# A nanobody against an ArsR family regulator

The starting design was a nanobody that sat across helices, strands and loops of an ArsR family transcriptional regulator from Gammaproteobacteria. All structures and outcomes described here were computed from a model, and none was verified by measurement.

Target sequence: MFALKGVLRADTQEKILIYLLTRESGYGSEIAAFYSVAVNPVQKQLARLESDGVVVSHLVGKVRVFQLNPRYPFLEPLKLLLKAALNAYPPALSQALLIKRTRPRQAGKPLVAARTTEE

Starting nanobody: QVQLVETGGGLVQPGGSLRLSCTASGFTLNSGASYWVRQAPGKGLEWLSGINESIDFTSYARSVKGRFTISRDNAKNTLYLQMNSLQPDDTAVYFCVKTEFPRGPEPDIEYWGQGTQVTVSS

A model of the two together, with the target as the first chain:
């Protein structure tokens, strides 16, 4: 989906911004894997967005994790535009942004504050 | 410690309504995602509806869209599922789930409630 075609230059740019809006943070290979696209164009667009002050990054272990720049002057208007675009997405894509795949057999699992989902 | 408690289940006649509540403790419902799933007898988990907390974006499974409404009350740290036009096929244990989105390569962290039974029967 490329809802902001004509405003944004590339659909990879929209993919990155929507991912960071909905998932709060992400790194290049994670974002590429989510959309089933090549990593190199995603990394290139992340670098451009950071250079222009739209996103910021920090090292977390061995990966460079990006988020929307909280000091970007147009952050709130950008979020509104992106949310409007997200409302135009097919339900399957918007649901995938809410839920990374969980195992179907996780029903009835007790609360586990410090643990991730098991395989 | 994180805890989710579902309430509001019970027995209802076909066509009836119930409102499920899920109260969170140990964290606030203002980031990550929250959603409802159900498990009917002898069946797998079915995702029903979810909300992205930070941007207040909601989504629904086709099977419940128009009948179910997800909402939240941040002051009460509570997630709701309003269920209307209930049918016998809606009989299930209903769970609320809270997901945190870790920074970095860690998987999402899921917290599950213990579930509340909904039975739709004459």
């Amino acid at each position: 989906m490329f809802a902001l075609k004509g405003v944004l230059r590339a659909d990879t740019q929209e993919k990155i911004l929507i991912y960071l809006l909905t998932r709060e943070s992400g790194y290049g290979s994670e974002i590429a894997a989510f959309y089933s696209v090549a990593v190199n164009p995603v990394q290139k667009q992340l670098a451009r967005l950071e250079s222009d002050g739209v996103v910021v990054s920090h090292l977390v272990g061995k990966v460079r994790v990006f988020q929307l720049n909280p000091r970007y002057p147009f952050l709130e208007p950008l979020k509104l535009l992106l949310k409007a675009a997200l409302n135009a997405y097919p339900p399957a894509l918007s649901q995938a942004l809410l839920i990374k795949r969980t195992r179907p057999r996780q029903a009835g699992k007790p609360l586990v504050a410090a643990r991730t989902t098991e395989e | 410690q994180v805890q989710l408690v579902e309430t509001g289940g019970g027995l209802v006649q076909p066509g009836g309504s119930l409102r499920l509540s899920c109260t969170a403790s140990g964290f606030t419902l203002n980031s990550g995602a929250s959603y409802w799933v159900r498990q009917a007898p002898g069946k797998g988990l079915e995702w029903l509806s979810g909300i992205n907390e930070s941007i207040d974006f909601t989504s629904y499974a086709r099977s419940v869209k128009g009948r179910f409404t997800i909402s939240r009350d941040n002051a009460k740290n509570t997630l709701y599922l309003q269920m209307n036009s209930l049918q016998p096929d809606d009989t299930a244990v209903y769970f609320c789930v809270k997901t945190e989105f870790p920074r970095g390569p860690e998987p999402d962290i899921e917290y599950w409630g213990q579930g509340t039974q909904v039975t739709v029967s004459s």

Numbering runs sequentially along each chain and follows no antibody scheme. In CDR1, the backbone of G32 hydrogen-bonded to target E24, while A33 and Y35 rested against target L98 and I99. In CDR2, N52 bonded to the backbone of target T22, and I55 and F57 lay along the target's helices. Framework W47 covered target Q95 and I99. CDR3 set F101 against target R23 and E24, reached the strands with R103 and P105, and paired D108 with target R23.

In each round, a script made swaps in the best design so far, here called the template.

## CDR3 and the base of CDR2

In round 1, G104->W with D108->E in the binder was expected to lower affinity for the target. The tryptophan covered target Y27, V60, V63 and V65, which glycine had only grazed, and the glutamate kept the salt bridge to target R23. However, the binder shifted, and its G32 and Y60 lost their backbone hydrogen bonds to the target. Those losses may have outweighed the added packing.

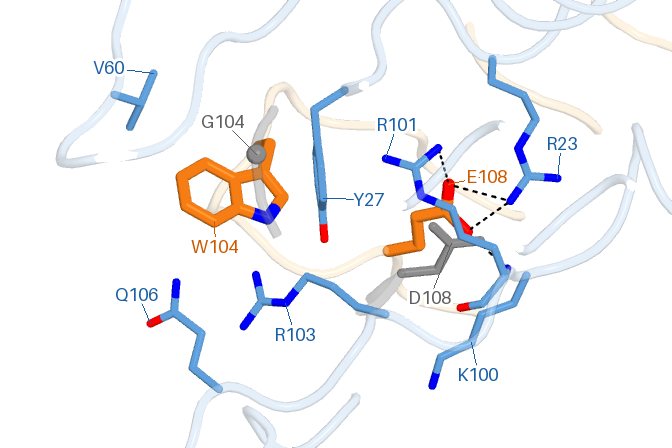
G104->W and D108->E near target R23, Y27, V60 and K100, with old side chains gray, new ones orange and target residues blue. Each close-up shows one of several predicted models, with close polar atoms joined by dashes; the text follows the consensus of the predictions, so the two can differ.

Round 2 made E110->T and Y111->I, and the variant was predicted to associate less readily than the template. Binder E110 had only brushed target T102, and neither Y111 nor the replacements held a lasting contact. The contacts did not explain the result.

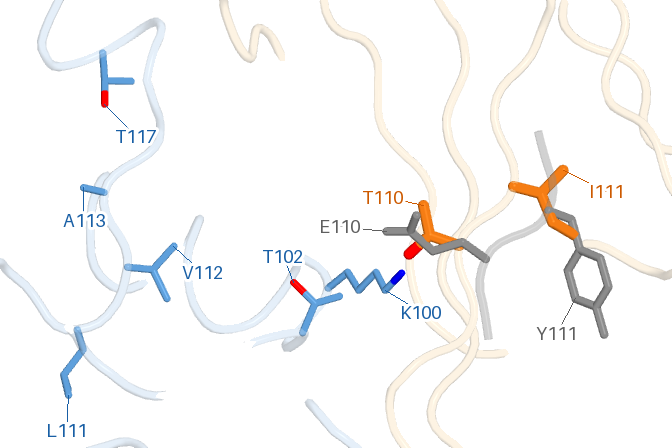
E110->T and Y111->I, with target K100, T102, L111 and V112.

The short version for round 3, G50->Y with I51->W: much worse predicted binding. Both original residues had lain at the edge of target L98, and the variant could not be placed reliably on the target. Two bulky rings may have crowded the interface or disturbed the base of CDR2.

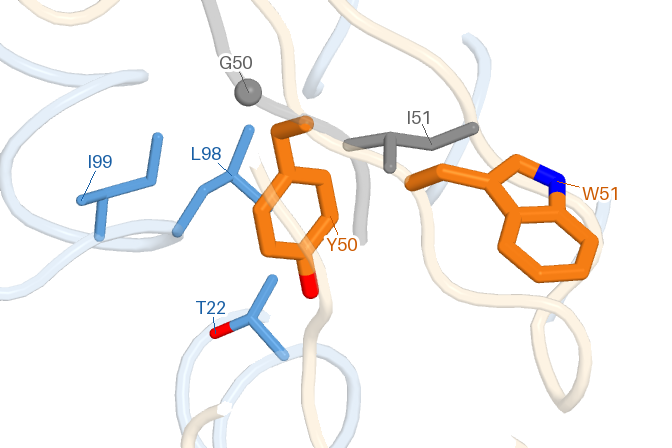
G50->Y and I51->W, with target T22, L98 and I99.

In round 4, S34->M with R103->F was expected to leave affinity about intact. Binder position 34 stayed clear of the target. Position 103 traded a hydrogen bond to target Q67 for packing against target S25, H58, V60 and V65, while the framework lost some contact as the pose moved. An aromatic face seemed a fair substitute on these strands, but the template was retained.

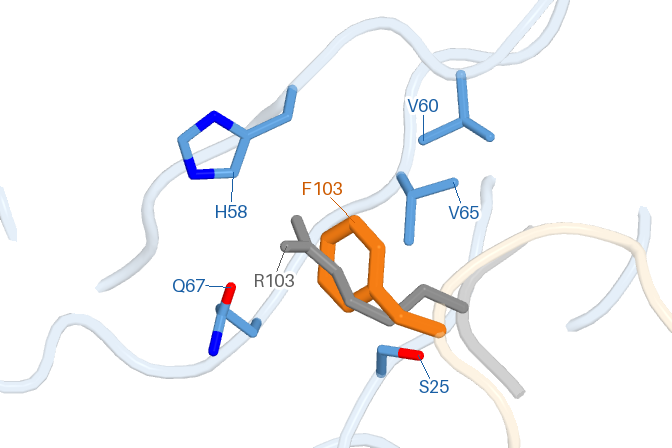
R103->F beside target S25, H58, V60, V65 and Q67.

The variant of round 5, P105->Y with Y111->L, was modelled as binding less readily than the template. Proline had fitted against target Y27 and V63, whereas tyrosine merely skimmed target V60 and R103. Binder position 111 again made no steady contact. The compact proline ring may have helped to shape the loop for this surface.

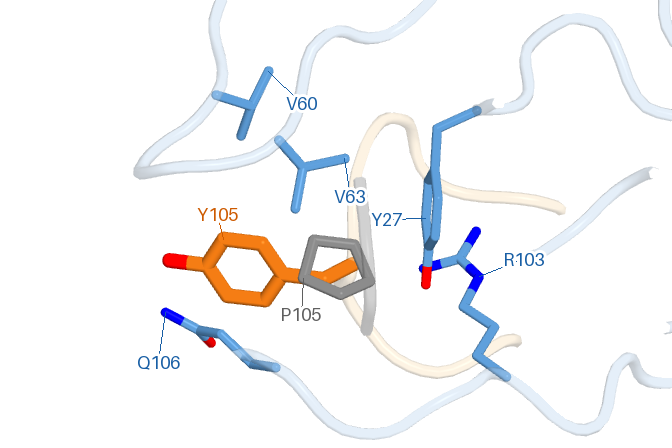
P105->Y near target Y27, V60, V63 and R103.

## Around target I99, R23 and the strands

For E53->L with T99->L in round 6, the prediction was better binding, and both swaps entered the template. Threonine had made no lasting contact, but L99 reached target I99 and K100, and in the adjusted pose binder F57 met target L98. Position 53 touched nothing steadily in either form. The longer, nonpolar side chain at 99 was the likelier cause, although it was not tested alone.

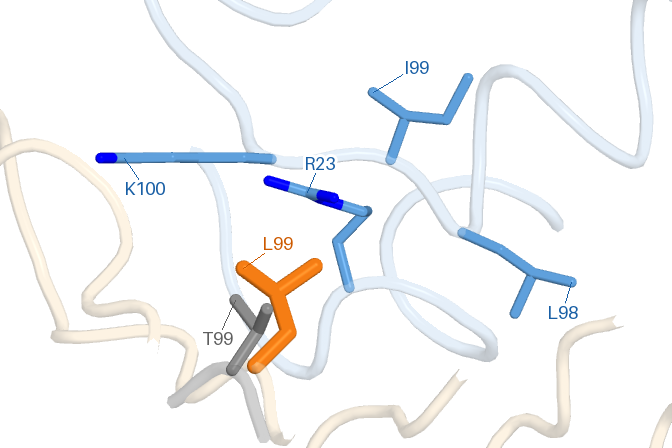
T99->L beside target R23, L98, I99 and K100.

In round 7, N52->D with D108->F was expected to lower affinity sharply. Binder N52 had bonded to the backbone of target T22, and D108 had formed salt bridges with target R23 and R101. No dependable pose emerged for the variant. Aspartate lacks the hydrogen-bond donor of the asparagine side chain, and phenylalanine cannot balance an arginine's charge, so either swap could have been responsible.

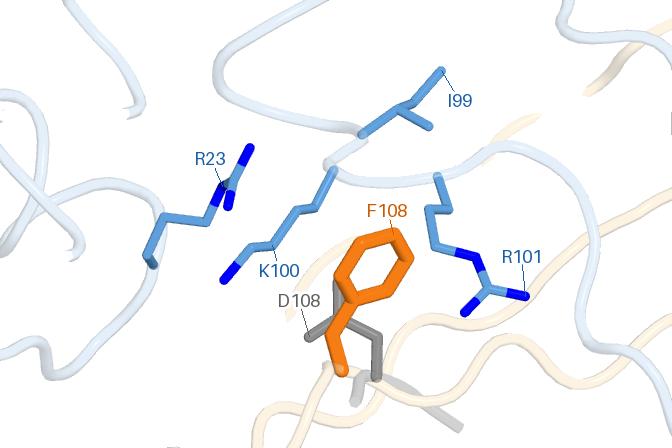
D108->F with target R23, I99, K100 and R101.

Round 8 introduced I55->T and R103->T, giving a variant predicted to associate less readily. T55 still lay against target L21 and K83, but the backbone hydrogen bond to K83 was gone. T103 touched target V65, where arginine had bonded to target H58 and Q67. Threonine was probably too short to span the same distance.

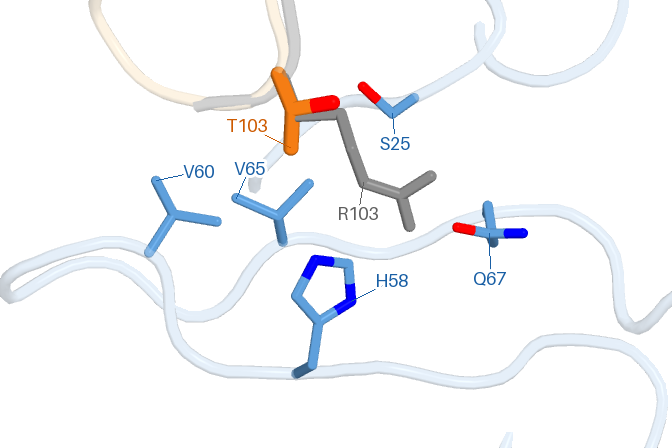
R103->T beside target H58, V60, V65 and Q67.

In brief, L99->E with P107->W in round 9 meant worse predicted binding. Glutamate only grazed target R23, I99 and K100, giving up leucine's packing, and tryptophan lost proline's faint contact with target R101. Despite the basic residues nearby, the acid formed no salt bridge, which suggested that this spot rewarded nonpolar contact more than negative charge.

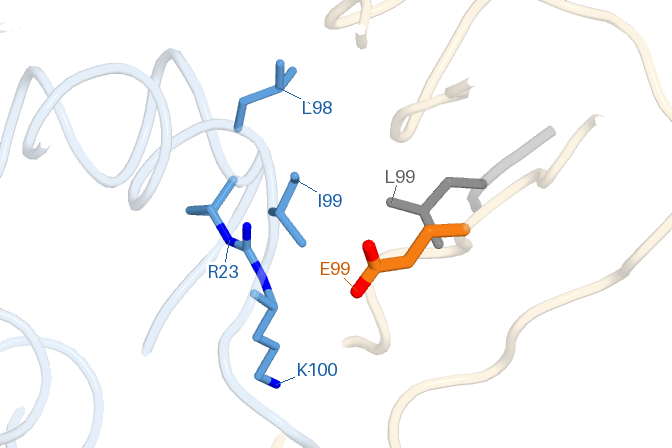
L99->E beside target R23, L98, I99 and K100.

In round 10, S34->M with L99->K was expected to raise affinity, and the pair was carried forward. Lysine kept the packing against target I99 and added a hydrogen bond to its backbone, a role suited to a long hydrocarbon stem with an amine tip. As the pose moved, binder D56 and S59 gained bonds to target K83 and Q95, while binder R103 lost its bond to target Q67. M34 made no steady contact, though an indirect contribution remained possible.

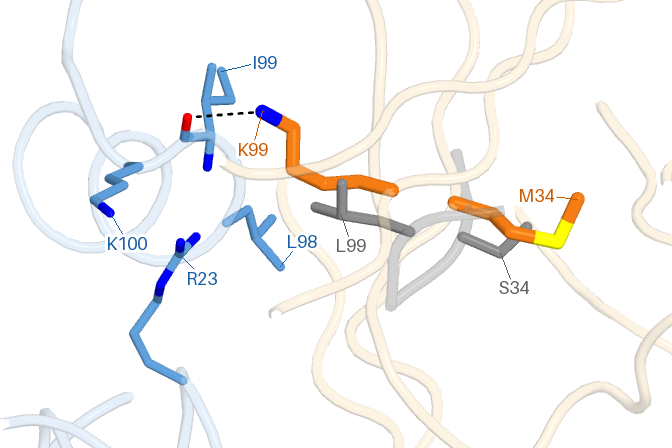
L99->K and S34->M, with target R23, L98, I99 and K100.

## CDR2 and the helical face

The variant of round 11, S59->L with P102->G, was predicted to associate more readily and became the template. Position 59 exchanged a hydrogen bond to target Q95 for packing against target S94 and Q95. Glycine, like proline, only brushed target S25. Binder A33 and R103 regained their contacts with target L98 and Q67, although binder Y60 lost its bond to Q95. Leucine's broader surface, a more flexible CDR3, or both could have accounted for the gain.

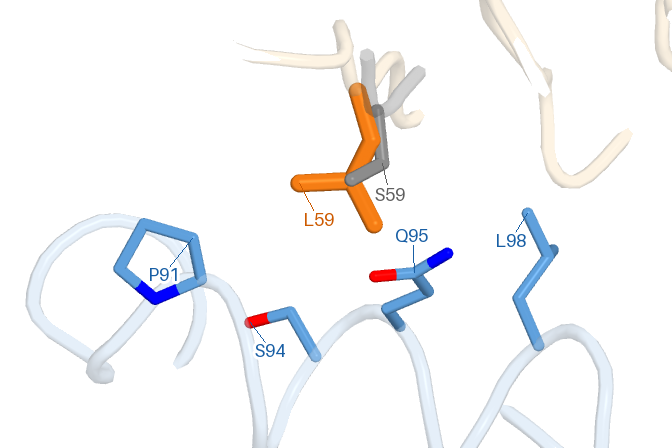
S59->L beside target P91, S94, Q95 and L98.

The short version for round 12, F57->Y with D108->R: weaker binding in the model. Phenylalanine had spread over target L86, N87 and S94, whereas tyrosine engaged only L86, adding a bond to its backbone. The reversed charge at binder position 108 left target R23 and paired with target E30. The new polar contacts apparently did not repay those they displaced.

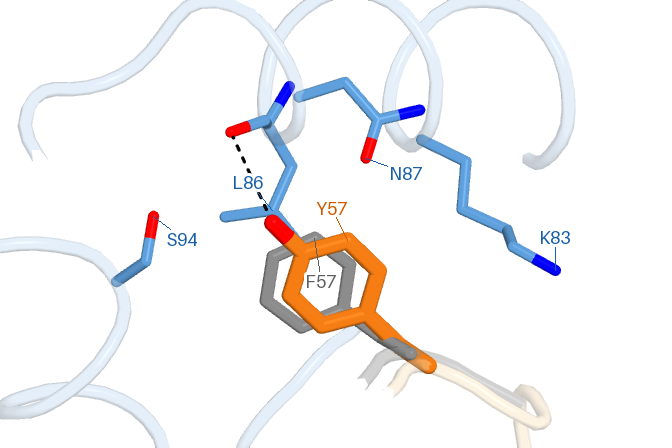
F57->Y beside target K83, L86, N87 and S94.

## The strands and the loop around target E24

In round 13, G102->E with G104->F was expected to leave affinity essentially unchanged, and the template stood. F104 covered target Y27, V60, V63, V65 and R103, far more than glycine had. E102 gained hydrogen bonds to target S25 and T102 and a salt bridge to target R103, but sat near the like charge of target E30. That repulsion, with the lost bond from binder R103 to target Q67, may have cancelled the gains.

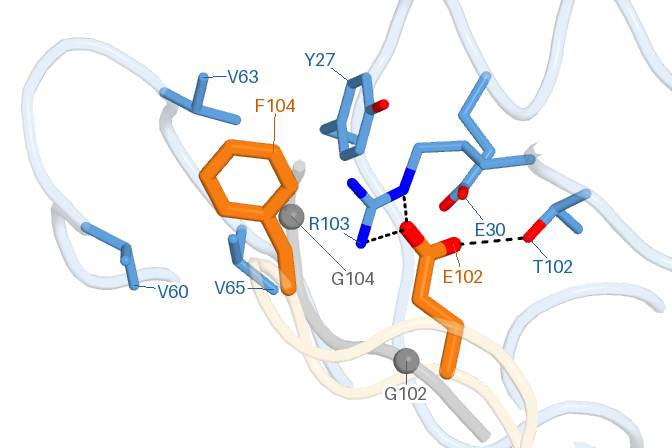
G104->F and G102->E among target Y27, E30, V60, V63, V65, T102 and R103.

Round 14 combined G32->K and R103->I, and the variant was predicted to associate far less readily. Position 32 lost its backbone bond to target E24, and binder F101 slipped off the same residue. Isoleucine scarcely reached the strands where arginine had held target V65 and Q67. Glycine may have allowed a close approach that lysine could not, but the two swaps were not separated.

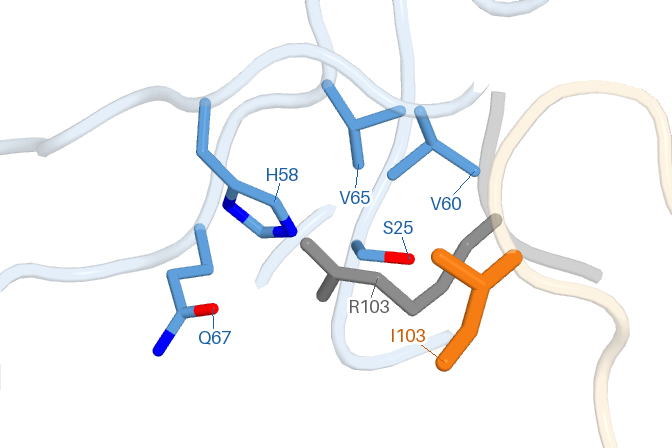
R103->I beside target S25, V60, V65 and Q67.

For N52->G with F101->E in round 15, the prediction was much worse binding. Glycine had no side chain to bond to the backbone of target T22. E101 formed salt bridges with target R23 and R103, but no longer lay against target E24, and binder D108 lost its own bridge to R23. The new acid may have competed for an arginine that already had a partner.

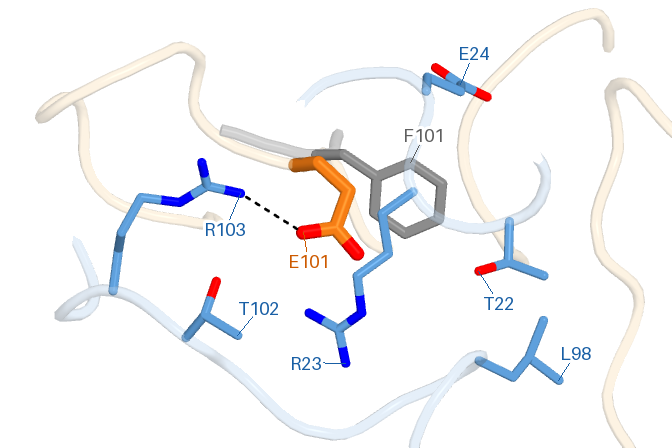
F101->E near target T22, R23, E24 and R103.

## The interface as a whole

The best design was the template from round 11, which carried S34->M, E53->L, S59->L, T99->K and P102->G relative to the start. Its predicted binding was far better than that of the starting design, and its interface was modelled with confidence.

Final nanobody: QVQLVETGGGLVQPGGSLRLSCTASGFTLNSGAMYWVRQAPGKGLEWLSGINLSIDFTLYARSVKGRFTISRDNAKNTLYLQMNSLQPDDTAVYFCVKKEFGRGPEPDIEYWGQGTQVTVSS

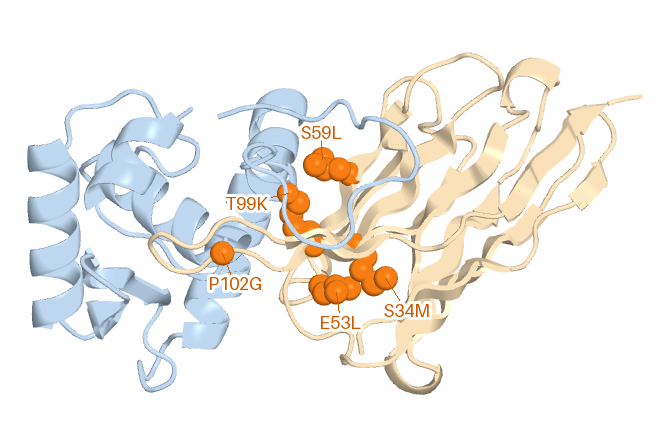
The whole final complex, with the target pale blue, the binder pale orange and the side chains that differ from the start as orange spheres.

Because swaps came in pairs, preferences at single positions remained inferences. Along the target's helices, the predictions favored nonpolar binder side chains: A33, W47, I55, F57 and L59. At binder position 99 they favored a long side chain that could lie against target I99, with lysine in the best design and leucine also serving. Around target T22 to E24, they favored keeping the binder's small G32, amide N52, aromatic F101 and acidic D108. On the strands, they favored compact P105 and a far-reaching residue at 103, either arginine or perhaps phenylalanine.

The predictions argued against bulky rings at binder positions 50 and 51, acids at 99 and 101, short branched residues at 103, and removal or reversal of the charge at 108. New packing or a new salt bridge was not enough in itself, and had to be weighed against the contacts lost elsewhere as the binder moved.